Fitting an antibody to a greasy, acidic site on a Rap1a domain protein

This site posed a mixed chemical problem: hydrophobic side chains on helices lay beside loops bearing acids and exposed backbone. A binder had to cover the former without leaving the latter short of polar partners. The target was a Rap1a immunity protein domain-containing protein from a Gammaproteobacteria bacterium, and the binder was an antibody Fv.

Target sequence: MRTALLLISLFFWSVGVDAQERPQVWDYGVKECRSFLAAFDGWESGVESGIAEYLRYRGWLSGLVTGLSLATDMDVLQGVEPDGALRRIRIYCDERPDDDYFTAVMNLMKQLNPPEN

Starting Fv: VH: QVQLVQSGAEVKKPGASVKVSCKASGYTFTGHNIHWVRQAPGQGLEWMGWINPKSGNTNYAQKFQGRVTMTRDTSISTAYMELSRLRSDDTAVYYCARLSLLVSDGFVTYLDYWGQGTLVTVSS VL: DIQMTQSPSSLSASVGDRVTITCRASQSSSSPLNWYQQKPGKAPKLLIYAASSLASGVPSRFSGSGSGTDFTLTISSLQPEDFATYYCQQKYLSKYTFGQGTKVEIK

Structure prediction before any mutation:
């Protein structure tokens, strides 16, 4: 009985190690906020290459939101349309140009879904 | 503060329908799915379905498909559950509950606020 | 659909006892497992979310663990206010399932 408890304890310590489960972020999610800001400015100015790049950021966001909304049964943007979401993300990125776009998107979702007290 | 207030107790005969209301306050009604869960006397919780109040889309438990209708009126922040062709084993307390999302802990969802419950008694 | 089986269905315990309740899912789900506490005549109250995280205001004597298909709720030192029925809950393909409940009664 003492030996079995020791084995269970040792096994638990080995298995209960720090989670290595960090989601792999791909594609436009790994781009820096400064790259998103450049695309946003090009879109606002009507520059064709900026419009194309902006739509890639919007497509990435829309795909992520669709997946998360299906997984959670919640509208993770709380009714904010994708272009409105990108305007809010632009505000975050203006202050943090070295953050990645994924981080800016996550910040928006946290703001739109604050914890209850 | 978040609150869900349900309509009062009902007594129905077999074959009738009942419609229970759930009025939400203290949050953006369209931002959270509303679930309906019932509990027969001395029994456990039984999930009936949910409604997305923004779109009106629903998802029903198979057991209730064809007998339950969930609706909402966004102008008064109220969700409704209607159960038709009632039988004596539909006697239960019916709860509405709000689904909440916690992004900071990895997009976790749970039913955080519940109505007080509505007793529906079906007796012949 | 996913089925959730709790064990035991009921138990009797004394104040200060360590209580363990198990919940087994018929299949694995990627969705978080939640625990609810219900006292007689009251609506259920969220206790534990995502298998192991305490809801706001829940005392530290409550803990949850498990993954995959096997989950446990533990009360390290039972208090008088903990006599209640406990439900696990999970979802699969946007449908939600509660366990049948575990009633914790005073001995």
């Amino acid at each position: 009985m003492r030996t079995a408890l020791l084995l269970i304890s040792l096994f638990f310590w080995s298995v209960g190690v720090d989670a290595q489960e960090r989601p792999q972020v791909w594609d436009y999610g790994v781009k820096e906020c400064r790259s998103f800001l450049a695309a946003f400015d090009g879109w606002e100015s009507g520059v064709e290459s900026g419009i194309a790049e902006y739509l890639r950021y919007r497509g990435w966001l829309s795909g992520l939101v669709t997946g998360l909304s299906l997984a959670t049964d919640m509208d993770v943007l709380q009714g904010v349309e994708p272009d409105g979401a990108l305007r809010r993300i632009r505000i975050y990125c203006d202050e943090r140009p070295d953050d990645d776009y994924f981080t800016a998107v996550m910040n928006l979702m946290k703001q739109l879904n604050p914890p209850e007290n | 503060q978040v609150q869900l207030v349900q309509s009062g107790a009902e007594v129905k005969k077999p074959g009738a329908s009942v419609k229970v209301s759930c009025k939400a306050s203290g949050y953006t009604f369209t931002g959270h799915n509303i679930h309906w869960v019932r509990q027969a006397p001395g029994q456990g919780l039984e999930w009936m379905g949910w409604i997305n109040p923004k779109s009106g889309n629903t998802n029903y438990a198979q057991k209730f498909q064809g007998r339950v209708t969930m609706t909402r009126d966004t102008s008064i922040s109220t969700a409704y559950m209607e159960l038709s062709r009632l039988r004596s084993d539909d006697t239960a307390v019916y709860y509405c509950a709000r689904l909440s999302l916690l992004v900071s802990d990895g997009f976790v969802t749970y039913l955080d606020y519940w109505g007080q419950g509505t007793l529906v008694t079906v007796s012949s | 659909d996913i089925q959730m089986t709790q064990s035991p269905s009921s138990l009797s315990a004394s104040v200060g006892d360590r209580v363990t309740i198990t919940c087994r899912a018929s299949q694995s789900s990627s969705s978080p497992l939640n625990w609810y506490q219900q006292k007689p005549g009251k609506a259920p109250k969220l206790l534990i979310y995502a298998a192991s995280s305490l809801a706001s205001g829940v005392p530290s004597r409550f803990s949850g663990s498990g993954s995959g298909t096997d989950f446990t709720l533990t009360i390290s030192s039972l208090q008088p206010e903990d006599f209640a029925t406990y439900y696990c809950q999970q979802k699969y393909l946007s449908k939600y399932t509660f366990g049948q409940g575990t009633k914790v009664e005073i001995k």

Nothing was measured in a lab; all structures and outcomes were computed. Numbering runs sequentially along each chain, not by an antibody scheme. Antibody residues are marked heavy-chain or light-chain, and unmarked residues are the target's. Each candidate was compared with the parent sequence, the best design up to that point.

1. Heavy-chain L99G/L101Y replaced two CDR-H3 leucines, the first lying against D73 and M74, the second against T72, M74, V76 and N113. The candidate came out far behind in the prediction. It could not be placed reliably, perhaps because glycine left a gap, tyrosine crowded the site, or both.

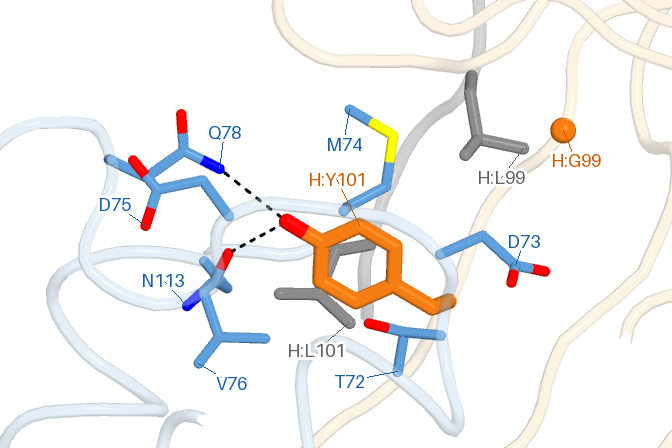
Heavy-chain L99G/L101Y near T72, D73, M74 and V76, with old side chains gray, new ones orange and target residues blue. Each close-up shows one of several predicted models, with close polar atoms joined by dashes; some don't hold up in repeat predictions, and the text doesn't count them.

2. Heavy-chain Y113V removed a ring that rested on E116. The prediction was about level, and the parent sequence stayed. Valine made no lasting contact, and the heavy-chain R98 salt bridge to E116 also disappeared, suggesting neither interaction was essential.

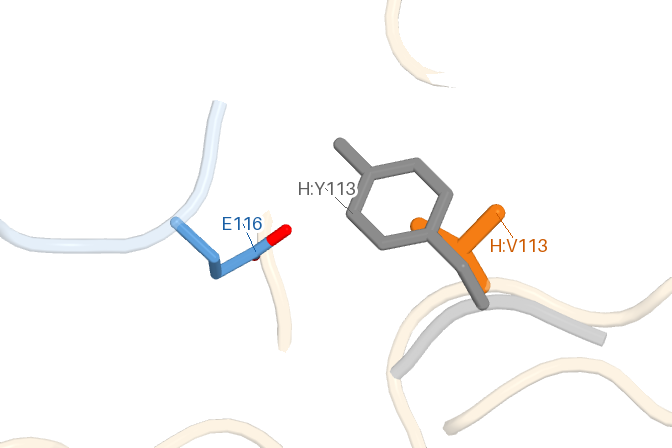
Heavy-chain Y113V beside E116.

3. Heavy-chain R98L/Y113F and light-chain Y96R changed, respectively, the salt bridge to E116, the ring against E116 and a hydrogen bond to D73. A much weaker binder was expected, and the model found no dependable arrangement. Since candidate 2 had tolerated losing those E116 contacts, poor fit of a new side chain seemed plausible.

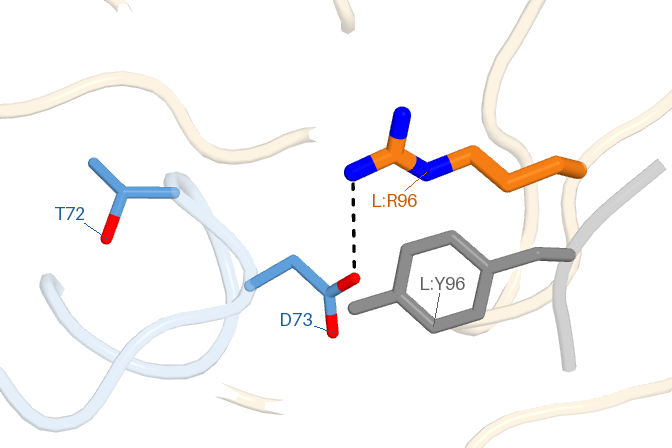
Light-chain Y96R near T72 and D73.

4. Heavy-chain L99G removed the leucine against D73 and M74, while light-chain K91V removed a CDR-L3 lysine that salt-bridged D73 and hydrogen-bonded to the A71 backbone. This pair fell far behind in the prediction. Its placement was uncertain; stripping both packing and charge from around D73 was a likely cause.

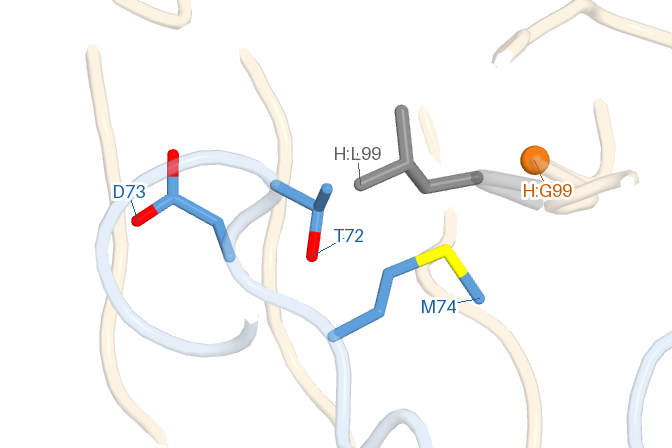
Heavy-chain L99G near T72, D73 and M74.

5. Light-chain K91D reversed the charge of that same partner of D73 and A71. It was expected to be a weaker binder. The aspartate sat close to D73, where like charges presumably repelled, and heavy-chain F107 lost touch with V76.

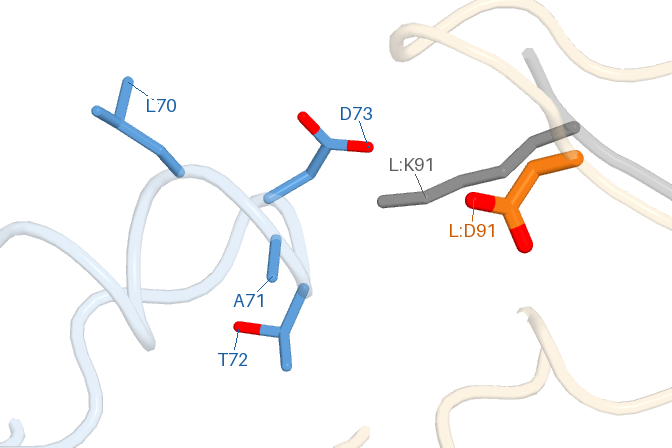
Light-chain K91D with L70, A71, T72 and D73.

6. Heavy-chain H32Y/N33S changed CDR-H1 residues touching M74 and the D73 backbone, and light-chain Y96H changed a hydrogen-bond partner of D73. The candidate came out behind in the prediction. Both heavy-chain positions kept their contacts, and the tyrosine added a hydrogen bond to E116. However, the histidine only grazed D73 and heavy-chain L99 lost it, so a looser hold there may have outweighed the gain.

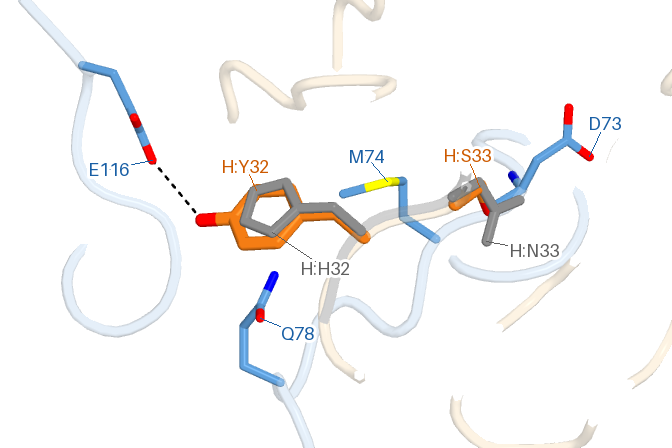
Heavy-chain H32Y/N33S near D73, M74, Q78 and E116.

7. Heavy-chain L99F enlarged the residue against D73 and M74. It came out ahead in the prediction and became the parent sequence. The ring touched only M74 and the antibody shifted, with heavy-chain K54 gaining a hydrogen bond to the Q78 backbone and heavy-chain H32 leaving M74. Aromatic rings pair well with methionine, which may have helped.

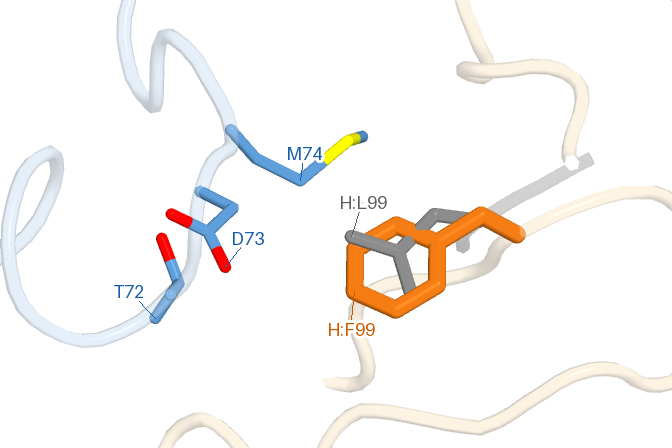
Heavy-chain L99F beside T72, D73 and M74.

8. Heavy-chain F107Y added a hydroxyl to the CDR-H3 ring nestled among L68, T72, V76, M106 and M109, and light-chain S94F replaced a serine hydrogen-bonded to D73. The expectation was a far weaker binder. No trustworthy complex emerged. A hydroxyl in a greasy pocket and a nonpolar ring beside an acid were both suspects.

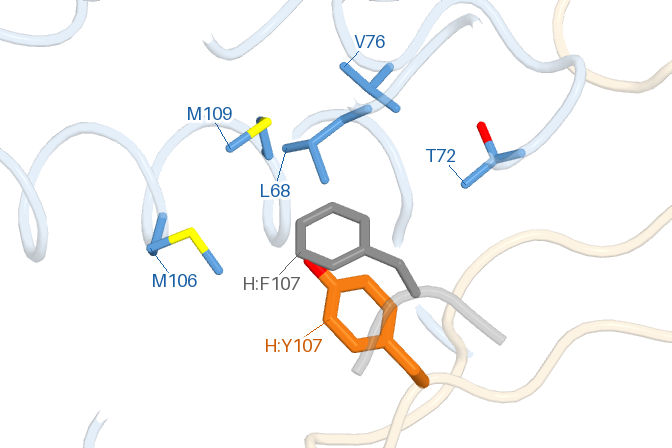
Heavy-chain F107Y, overlaid on the parent sequence's pose, among L68, T72, V76, M106 and M109.

9. Heavy-chain L102M changed the leucine against P115, and light-chain Y96N shortened a hydrogen-bond partner of D73. The prediction put this candidate behind. Methionine still met P115, but asparagine made no steady contact, making lost reach toward D73 the likelier explanation.

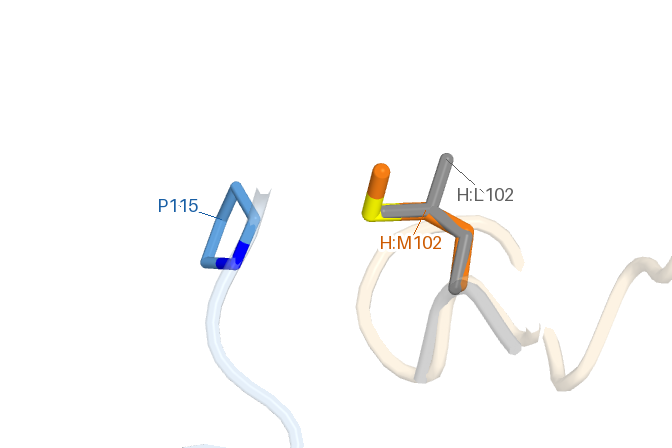
Heavy-chain L102M beside P115.

10. Heavy-chain N33K/R98K and light-chain S94R changed partners of the D73 backbone, E116 and D73, respectively. The result was expected to be a much weaker binder. Yet the lysines kept the backbone hydrogen bond and salt bridge, and the arginine formed a salt bridge to D73 in a shifted complex. These contacts did not explain the drop, although crowding positive charges near light-chain K91 might have contributed.

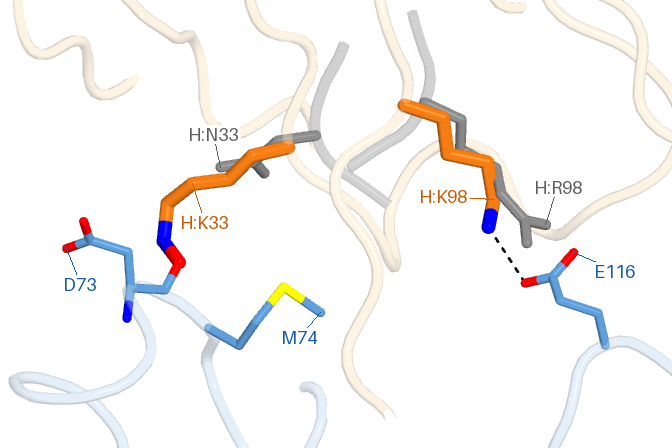
Heavy-chain N33K/R98K near D73, M74 and E116.

11. Heavy-chain G31S/V103S/T109K changed a glycine whose backbone bonded to Q78, a valine against M109, K110 and N113, and a threonine against T72. In the prediction, the candidate trailed by a wide margin. Its binding mode was unresolved. Lost hydrophobic cover or an ill-fitting lysine could have been responsible.

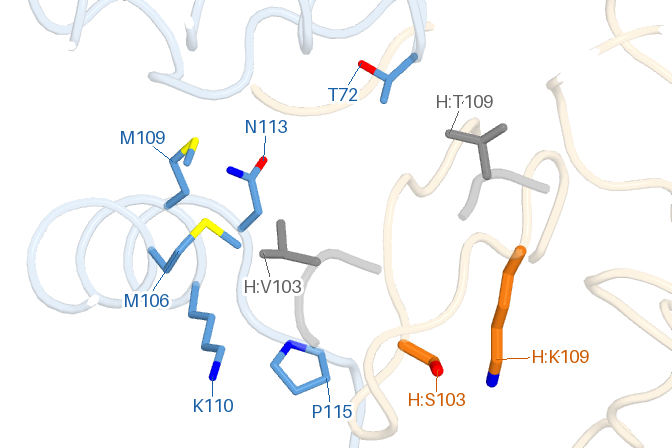
Heavy-chain V103S/T109K, overlaid on the parent sequence's pose, near T72, M109, K110 and N113.

12. Heavy-chain G31L gave a side chain to the glycine that bonded to Q78. It came out about even in the prediction and was not kept. Leucine preserved the backbone hydrogen bond and leaned on Q78, so there was apparently room but little to gain.

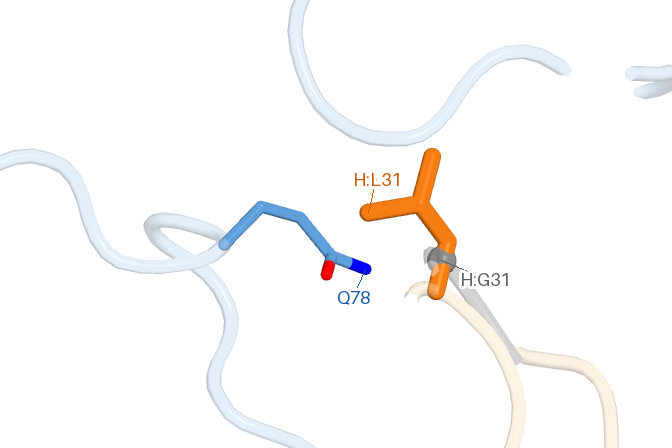
Heavy-chain G31L beside Q78.

13. Heavy-chain V103Q put an amide in place of the valine against M109, K110 and N113. A far weaker binder was expected from this single change. The model could not settle on a complex, suggesting that this spot wanted a compact nonpolar side chain, consistent with the serine in candidate 11.

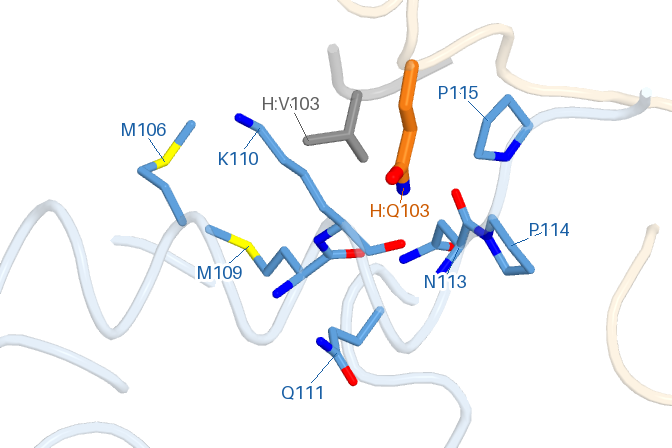
Heavy-chain V103Q, overlaid on the parent sequence's pose, near M109, K110 and N113.

14. Heavy-chain F99L restored leucine where the ring touched M74, and light-chain K91R changed the lysine that held A71 and D73. The prediction showed roughly a tie, leaving the parent sequence in place. The complex shifted, and the contact changes of candidate 7 reversed. Arginine kept the salt bridge and bonded to both the L70 and A71 backbones, possibly compensating for the lost ring.

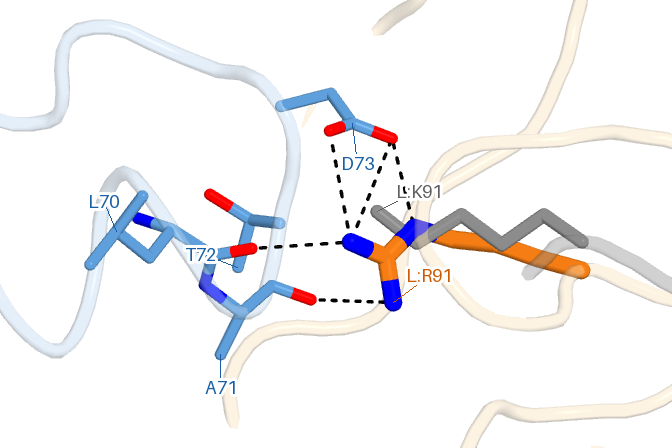
Light-chain K91R with L70, A71, T72 and D73.

15. Heavy-chain G31L/F99M and light-chain S94H changed the residues contacting Q78, M74 and D73, respectively. This candidate was expected to be a stronger binder and became the parent sequence. Leucine rested on Q78, methionine spanned D73 and M74, and histidine both bonded to and lay against D73, perhaps enclosing that loop better. The antibody shifted, adding a backbone hydrogen bond between heavy-chain V103 and N113 and bringing heavy-chain D112 near E116. Hydrogen bonds to Q78, and from light-chain Y96 to D73, were lost. No single change could be credited.

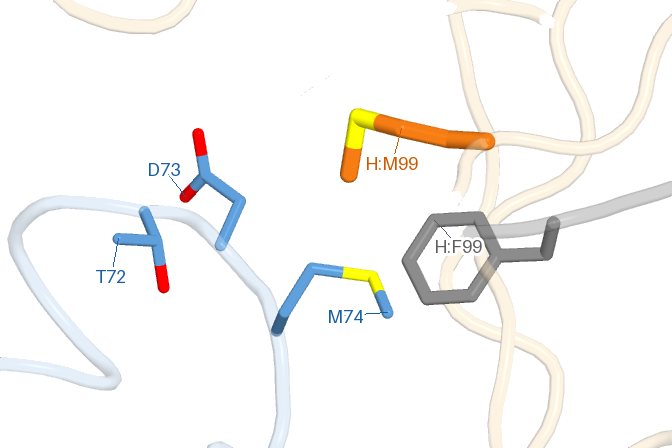
Heavy-chain F99M beside T72, D73 and M74.

16. Heavy-chain L102Q/D112S replaced the leucine against P115 and the aspartate near E116. The pair came out ahead in the prediction and was carried forward. Glutamine kept P115 and hydrogen-bonded to N117, while serine bonded to the E116 backbone. Heavy-chain S100 and heavy-chain Y110 gained bonds to E116 and N117, respectively; heavy-chain H32 regained M74 and heavy-chain T109 left T72. Relieved repulsion and better polar pairing could both have contributed.

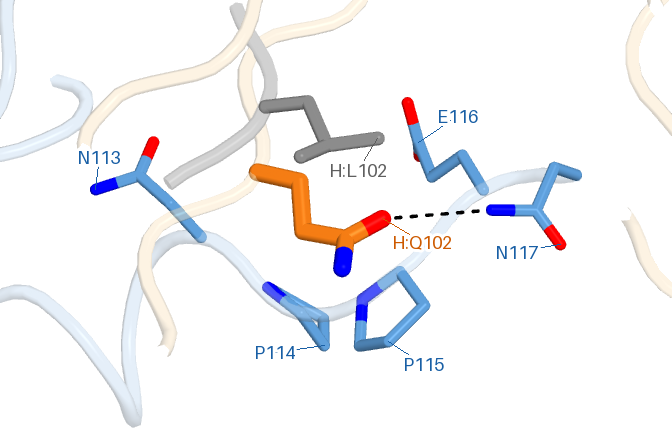
Heavy-chain L102Q near P115, E116 and N117.

17. Heavy-chain L31E/S100T/L101Y changed the leucine on Q78, the serine bonded to E116 and the leucine against T72, M74, V76 and N113. The candidate finished far behind in the prediction. Glutamate and threonine made only glancing contacts, and tyrosine bonded to Q78 and N113 but lost T72 and V76. The shifted antibody also gave up packing against D73, M74 and P115. As in candidate 1, tyrosine may have been too bulky, though it was never tried alone.

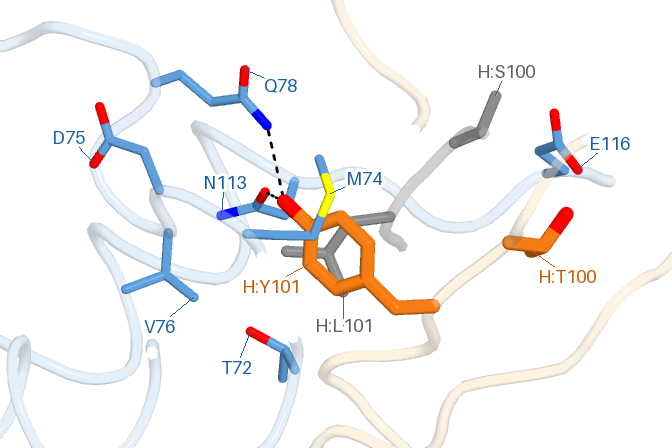
Heavy-chain L31E/S100T/L101Y was the candidate, with S100T and L101Y shown near T72, M74, V76, Q78, N113 and E116.

The best design was candidate 16, carrying heavy-chain G31L/L99M/L102Q/D112S and light-chain S94H relative to the start. It had a confidently modelled interface and was expected to be a much stronger binder than the starting Fv.

Final Fv: VH: QVQLVQSGAEVKKPGASVKVSCKASGYTFTLHNIHWVRQAPGQGLEWMGWINPKSGNTNYAQKFQGRVTMTRDTSISTAYMELSRLRSDDTAVYYCARMSLQVSDGFVTYLSYWGQGTLVTVSS VL: DIQMTQSPSSLSASVGDRVTITCRASQSSSSPLNWYQQKPGKAPKLLIYAASSLASGVPSRFSGSGSGTDFTLTISSLQPEDFATYYCQQKYLHKYTFGQGTKVEIK

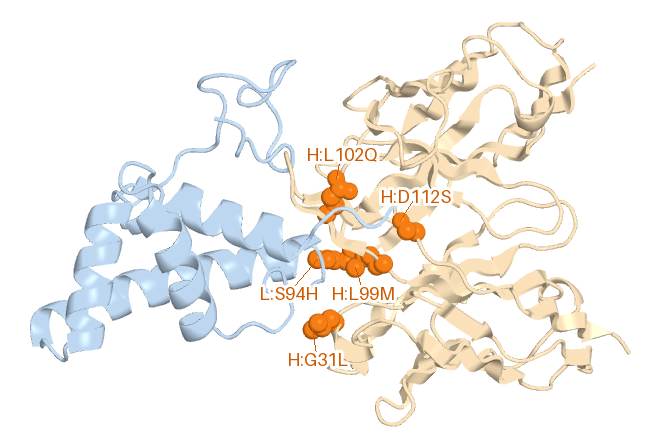
The final complex, with the target pale blue, the binder pale orange and side chains that differ from the start as orange spheres.

Overall, the predictions favored a hydrophobic CDR-H3 core: heavy-chain F107 among L68, V76, M106 and M109, heavy-chain L101 on M74 and V76, a compact heavy-chain V103 on M109, and phenylalanine or methionine at heavy-chain 99 against M74. Around D73, they favored lysine or arginine at light-chain 91, supported by hydrogen-bond donors such as heavy-chain N33 and light-chain H94. Along E116 and N117, they favored neutral polar residues at heavy-chain 100, 102, 110 and 112.

The clearest things to avoid were an acid at light-chain 91 and glutamine at heavy-chain 103. Evidence from combined changes also argued against glycine at heavy-chain 99, tyrosine at heavy-chain 101 or 107, an acid beside E116, and piling extra positive charge around D73.